# Exploring an antibody interface with the methyltransferase RsmD

The target is the 16S rRNA (guanine(966)-N(2))-methyltransferase RsmD from an Acholeplasmataceae bacterium, and the binder is an antibody Fv.

Target: MKIISGKHRSRIIKYHKSETTRPTSNMVREGVFNMLSDITDFTVLDLFAGSGQYGLEALSRGAKHVYFNDIDRKNVKLIKENIKSLNEELNATVHNLDYEKAINHYENNNLKFDLIFIDPPYFKGIYENVIKLILPRLNETGVIIIEISKTLDLDLSNFNIEILKDRNYGSKRILIITSI

Starting binder: VH: DVQLQESGPSLVKPSQTLSLTCSVTGDLIYARVWSWIRKFPGNRLEYMGYVFFFGETNYNPSLKSRISITRDTSKNQYYLDLNSVTTEDTATYYCANKYLDYWGQGTLVTVSA VL: DIVLTQSPATLSVTPGNSVSLSCRASQSISTYLHWYQQKSHESPRLLIKAATTRVSGIPSRFSGSGSGTDFTLSINSVETEDFGMYFCQQYYTVNKTFGGGTKLEIK

In silico complex, binder last:
Amino acid sequence: MKIISGKHRSRIIKYHKSETTRPTSNMVREGVFNMLSDITDFTVLDLFAGSGQYGLEALSRGAKHVYFNDIDRKNVKLIKENIKSLNEELNATVHNLDYEKAINHYENNNLKFDLIFIDPPYFKGIYENVIKLILPRLNETGVIIIEISKTLDLDLSNFNIEILKDRNYGSKRILIITSI
Amino acid sequence: DVQLQESGPSLVKPSQTLSLTCSVTGDLIYARVWSWIRKFPGNRLEYMGYVFFFGETNYNPSLKSRISITRDTSKNQYYLDLNSVTTEDTATYYCANKYLDYWGQGTLVTVSA
Amino acid sequence: DIVLTQSPATLSVTPGNSVSLSCRASQSISTYLHWYQQKSHESPRLLIKAATTRVSGIPSRFSGSGSGTDFTLSINSVETEDFGMYFCQQYYTVNKTFGGGTKLEIK
């Protein structure tokens, strides 16, 4: 997989082809970052990072700092290897936690984010629970990027949020949301 | 610390376009999402809409055919255009941040022949 | 649109006495309501956010209560600098709306 744009453009990053890790297609990732425009100096969270493709692209495009989390130790090792190959160790923090514990850690350290990527493995209620827990971690002008199957009926009506973008890319649906 | 300043004409003729600028100084994190609000004679406040840093907007439905809110992030400036004004658009116009806890000082715009 | 009805329209009070200002929403808005003060020739000033949370720097004599459709701003022991307009504002929807205001004036 290659970094699409920014200071690390065309650099090759490693990824796993396991069923627990799904590398984001170049088309989806390019579409997401094109919708966001300039992310210079953003503090970013890649909460279900996998190989870190979203977070690494954000670093390449000028993000100030990226927090990566994944529950799978093999993914965390891979994320750290990719960060090192790009010489981005000072601009990245990596955790190996389940998402609830990761969010609790961010809360306890008073961390807030300008950009949050949410691409979890699917199980019932996962998106609603993640959104509930992560919304307090969003900066005033921050946005959350949610990657979901385009056949999933996600009801966000119980949250005080606004949907800014809702786009299909192949079999994926991308939502950009913010707090009201 | 964010400081907001509205600027533009104080008098606009009916049927013309009212154009205002909001200039923002201070912490650039607050320069990413901006709202426009107006206060009519008689103390009625109306939320007009906002623009996000990537250009996405949301407008008050009552204004949707006449309003445009745009930005120039390189200048930290945000613009309000209100087309086809009438005397009923006479108001004090404010820019504010997303949460409406930082407001500019306001600028009175009178629409009169 | 969500309509916010403020009452009374005008409230006359002697400094030192306490008052309560009402804001009623046309539908439930949970706790997504702010209170503002606006004095003559000034911009609105946020007093209470999320129905009950006093903003840093706002005197403790100001407090907010309520949820759903009925909200109250209380001012204990009104001071001379408190006279002016008070507005409630909902952010339950993206199309924010304001109440018509309550004028607090000296009796």

Binder residues are labelled VH or VL and numbered sequentially along each chain; unlabelled residues belong to the target. All structures and binding outcomes here come from computation, not experiment.

The site includes hydrophobic L36, F42, V143 and L164, and acidic D114, E140 and E162. At the start, CDR-H2 covers the hydrophobic patch, CDR-H1 reaches D114, CDR-H3 meets E140, and VL lies against N160 and I180.

## VH Y99S and VL Y92H

What happens when two CDR3 tyrosines shrink?

Prediction: The modelled interface improves, and this variant becomes the current lead. VH Y99 packs against E140 and hydrogen-bonds to S179. Serine gives up the S179 bond but engages E140 through both backbone and side chain, suggesting that a small hydroxyl suits this carboxylate. VL H92 loses the tyrosine's backbone bond to N160. Neither substitution is tested alone.

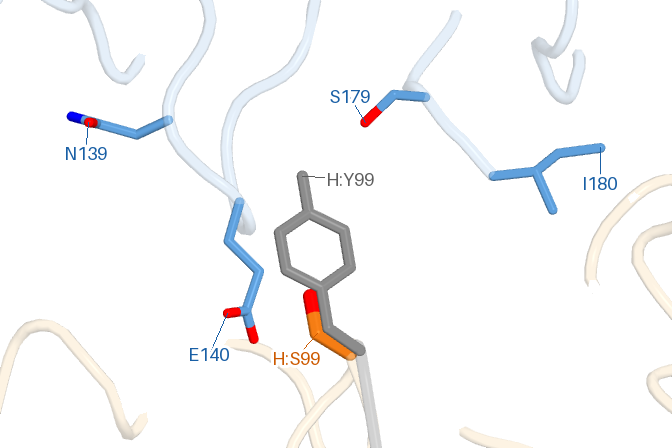
VH Y99S near E140 and S179, with the old side chain gray, the new one orange and target residues blue. Throughout, dashed lines are the polar contacts of just the one model drawn; the description keeps to bonds found in a majority of the models.

## VH F52V and VH N97F

How does removing a ring from CDR-H2 and adding one to CDR-H3 play out?

Prediction: Binding is predicted to be far weaker, and no reliable pose emerges. In the current lead, VH F52 rests on V143, L164 and T178, while VH N97 hydrogen-bonds to E140. Valine may be too short for that patch, and phenylalanine's side chain cannot supply that bond.

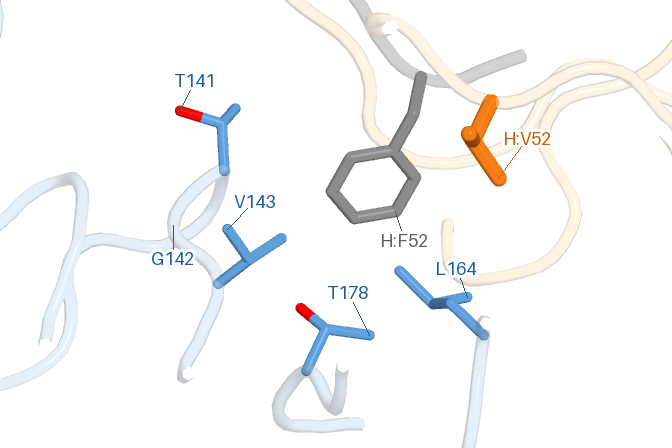
VH F52V beside V143, L164 and T178.

## VH F52W and VH E56T

What comes of a larger ring and one less charge in CDR-H2?

Prediction: Predicted binding is stronger, so both substitutions carry forward. VH W52 keeps the phenylalanine's partners and also reaches T141. VH T56 still touches L164 but loses glutamate's salt bridge to K165. The broader ring plausibly outweighs that loss, though the pair is not separated.

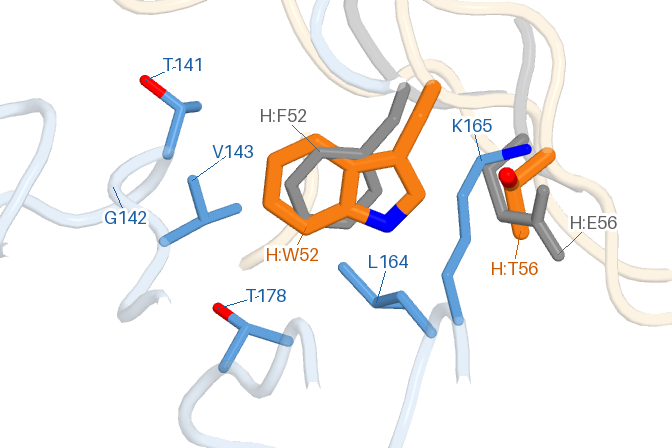
VH F52W and VH E56T with T141, V143, L164, K165 and T178.

## VH R32S and VH S99D

What if CDR-H1 loses a positive charge and CDR-H3 gains a negative one?

Prediction: The pair is predicted to be very harmful, leaving the binder's placement uncertain. Serine cannot reproduce the salt bridge from VH R32 to D114 and is probably too short to pack against F42 and T141. Aspartate may also repel E140, which VH S99 hydrogen-bonds.

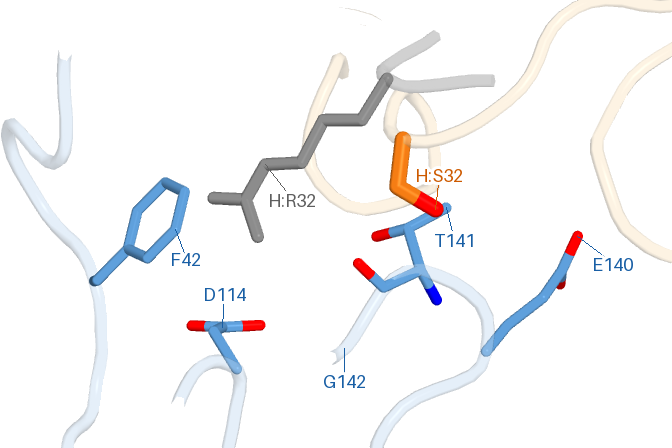
VH R32S near F42, D114 and T141, with the variant overlaid on the earlier design's pose.

## VH F53M and VH K98H

How do methionine and histidine compare with a ring and a long amine?

Prediction: The modelled interface deteriorates sharply, with no dependable pose. In the current lead, VH F53 leans on F42, and VH K98 hydrogen-bonds to the backbone of E140 and S179. Shorter, mostly neutral histidine may miss those bonds, and methionine lacks a flat face for F42.

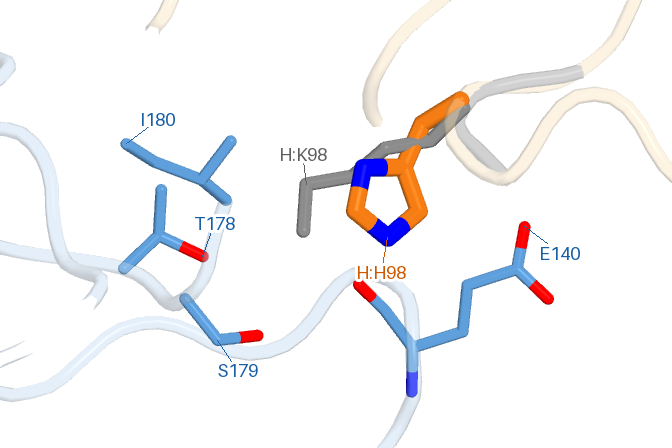
VH K98H near E140, T178 and S179, with the variant overlaid on the earlier design's pose.

## VH F53I and VH D101E

What do a branched side chain and a longer acid do?

Prediction: Predicted binding is weaker. VH I53 loses phenylalanine's contact with F42 and finds no steady replacement. VH E101, like the aspartate, sits near the similarly charged E140. The lost ring packing seems the likelier cause.

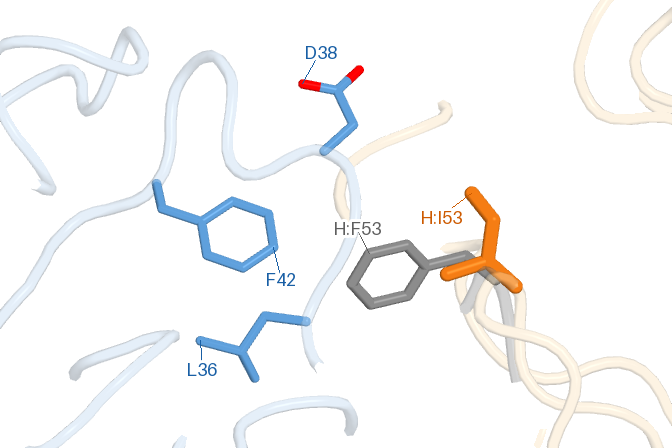
VH F53I alongside L36, D38 and F42.

## VH Y30K and VH F53Y

What follows from a lysine in CDR-H1 and an extra hydroxyl in CDR-H2?

Prediction: Together they are predicted to be helpful, and both join the current lead. VH Y53 retains F42, adds packing on L36, and hydrogen-bonds to the backbone of L36 and D38. VH Y30 only grazes E140, and lysine makes no lasting contact. The contacts therefore point to the new hydroxyl, though it is not tested alone.

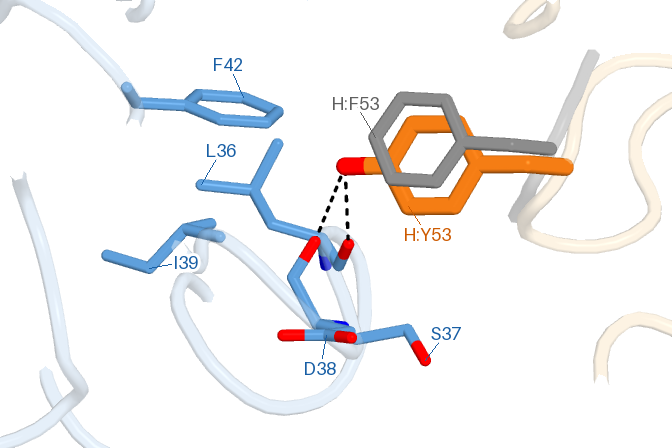
VH F53Y with L36, S37, D38 and F42.

## VH Y50F and VH D101L

What is the effect of removing a hydroxyl and an acid?

Prediction: Predicted binding is much weaker, and the pose shifts. VH Y50 packs against and hydrogen-bonds to E162, whereas phenylalanine merely brushes L164. VH L101 removes the like charge near E140 but gains no steady contact, and VH Y53 loses L36. The E162 bond may help hold the binder's orientation.

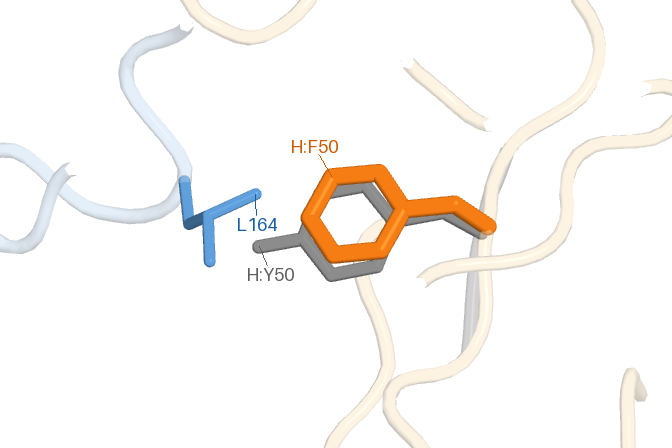
VH Y50F near L164, with the old binder overlaid on the new pose.

## VH F54L and VH S99D

How does leucine in CDR-H2 combine with aspartate in CDR-H3?

Prediction: The modelled interface deteriorates. VH L54 trades phenylalanine's contact with L36 for L164 and K165, and VH Y53 also loses L36. VH D99 keeps the backbone bond to E140 but replaces serine's side-chain bond with a like charge. A new salt bridge from VH K30 to E140 apparently cannot compensate.

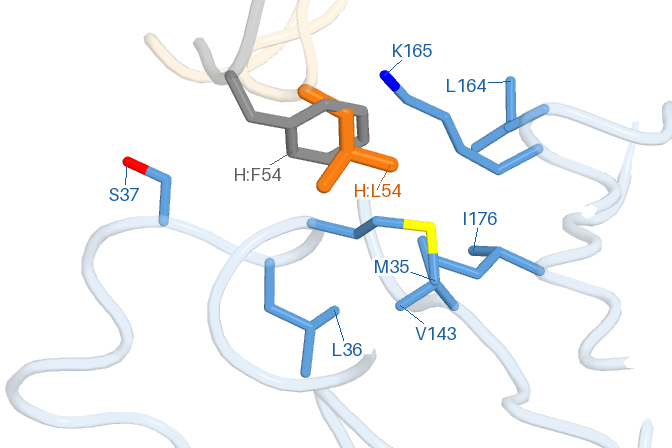
VH F54L among L36, L164 and K165.

## VH R32Y and VH K98Y

What happens when tyrosines replace two basic residues?

Prediction: This is predicted to be severely harmful, and no trustworthy pose is found. Tyrosine cannot recreate the VH R32 salt bridge to D114, and its rigid ring may fit poorly where VH K98 bonds to E140, T178 and S179. Either loss could be responsible.

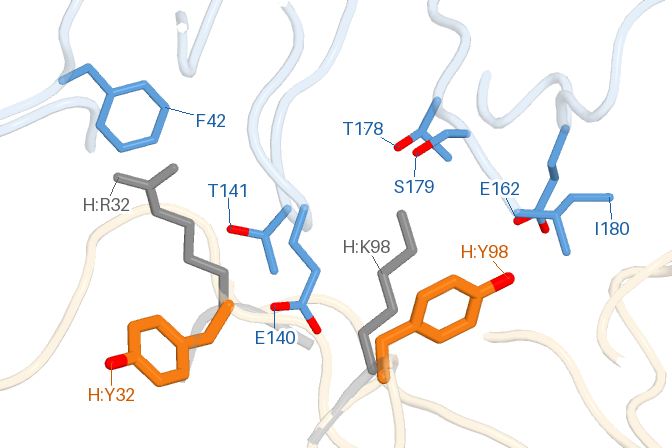
VH K98Y and VH R32Y near F42, E140, T141 and S179, with the variant overlaid on the earlier design's pose.

## VH Y53P and VH T56I

How does CDR-H2 respond to proline and isoleucine?

Prediction: Predicted binding is far weaker, with no convincing pose. Proline lacks the ring face and hydroxyl that VH Y53 presents to L36, D38 and F42, and may distort the loop. VH T56 hardly touches the target, making its replacement the less likely cause.

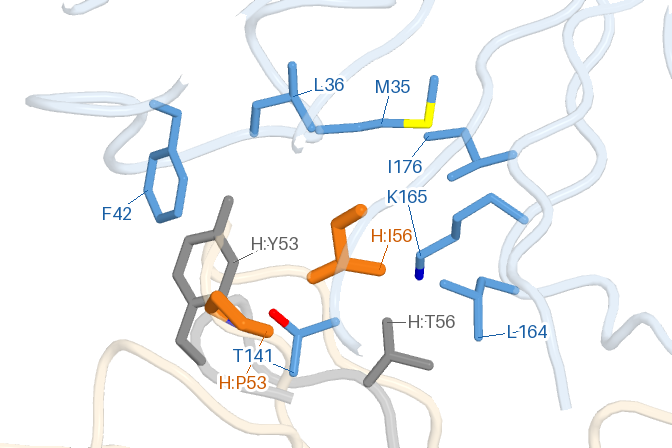
VH Y53P and VH T56I near L36, F42, L164 and K165.

## VH W52Y and VH D101A

What do a smaller aromatic and an alanine bring?

Prediction: The combination is predicted to be harmful. VH Y52 keeps L164 and T178, even hydrogen-bonding to the latter, but loses tryptophan's contacts with T141 and V143. VH A101 removes the like charge near E140 without making steady contact. Broad coverage seems to matter more than the added bond.

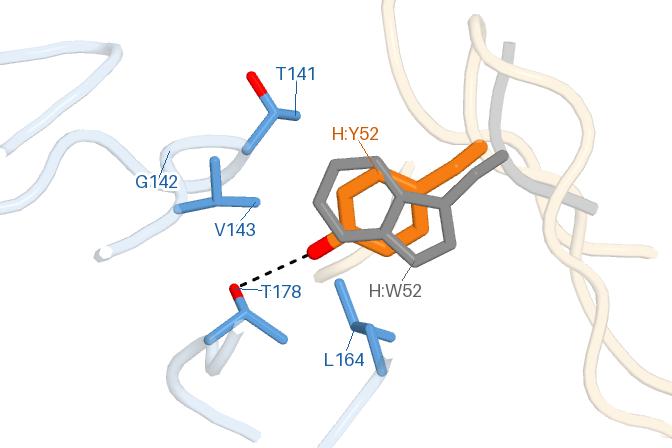
VH W52Y with T141, V143, L164 and T178.

## VH W52S and VL V94I

What if CDR-H2 sheds bulk while CDR-L3 gains a little?

Prediction: The modelled interface deteriorates greatly. VH S52 only skims L164, abandoning the rest of tryptophan's patch, although VH F54 picks up V143 and L164. VL I94 touches E162 and I180 just as valine does, so the missing indole is the probable explanation.

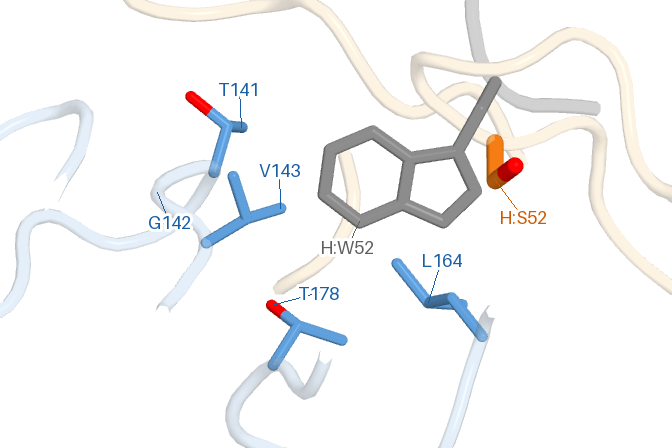
VH W52S beside T141, V143, L164 and T178.

## VH Y53S and VL T93V

How do serine in CDR-H2 and valine in CDR-L3 fare?

Prediction: Predicted binding is weaker. VH S53 has a hydroxyl but apparently lacks the reach to use it, losing L36, D38 and F42. The VH R32 salt bridge to D114 also disappears. VL V93, like threonine, only grazes I180.

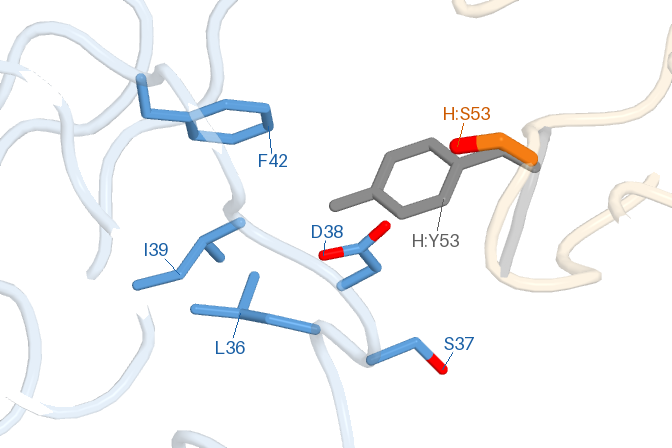
VH Y53S near L36, D38 and F42.

## VH Y53L and VL T93N

What about leucine and asparagine at the same positions?

Prediction: The pair is predicted to be very harmful. VH L53 holds none of tyrosine's contacts, and the D114 salt bridge again breaks, while VL N93 remains peripheral. Hydrophobicity alone seems insufficient at VH 53. The contacts do not explain why this drop exceeds the previous one.

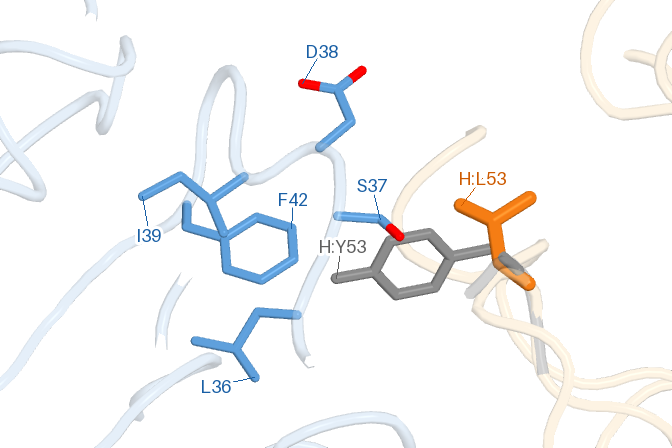
VH Y53L near L36, D38 and F42.

## The final design

The best design carries VH Y30K, F52W, F53Y, E56T and Y99S, plus VL Y92H. Its modelled interface is confident, and predicted binding is far stronger than at the start.

Final binder: VH: DVQLQESGPSLVKPSQTLSLTCSVTGDLIKARVWSWIRKFPGNRLEYMGYVWYFGTTNYNPSLKSRISITRDTSKNQYYLDLNSVTTEDTATYYCANKSLDYWGQGTLVTVSA VL: DIVLTQSPATLSVTPGNSVSLSCRASQSISTYLHWYQQKSHESPRLLIKAATTRVSGIPSRFSGSGSGTDFTLSINSVETEDFGMYFCQQYHTVNKTFGGGTKLEIK

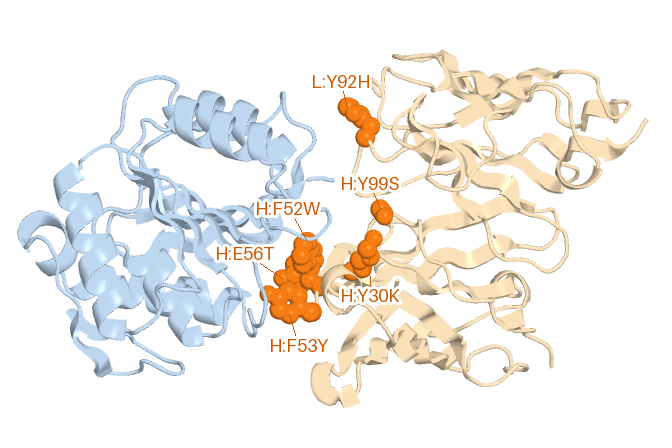
The final complex, with the target pale blue, the binder pale orange and side chains that differ from the start as orange spheres.

## What this target wants

Substitutions come in pairs, so individual preferences are inferences. The predictions favor large aromatics in CDR-H2: tryptophan at VH 52 to span T141, V143, L164 and T178, tyrosine at VH 53 to pack against F42 and bond to the L36 and D38 backbone, and phenylalanine at VH 54 against L36.

Around that core, they favor hydrogen-bond donors: VH R32 for D114, VH Y50 for E162, VH K98 for T178 and the E140 and S179 backbone, and small, neutral VH S99 for E140. VL Y32, Y91 and V94 supply contacts around N160, E162 and I180.

The predictions argue against nonaromatic residues at VH 52 or 53, aspartate at VH 99, and replacing VH R32, Y50 or K98. Removing the like charge at VH 101 does not rescue either variant that does so.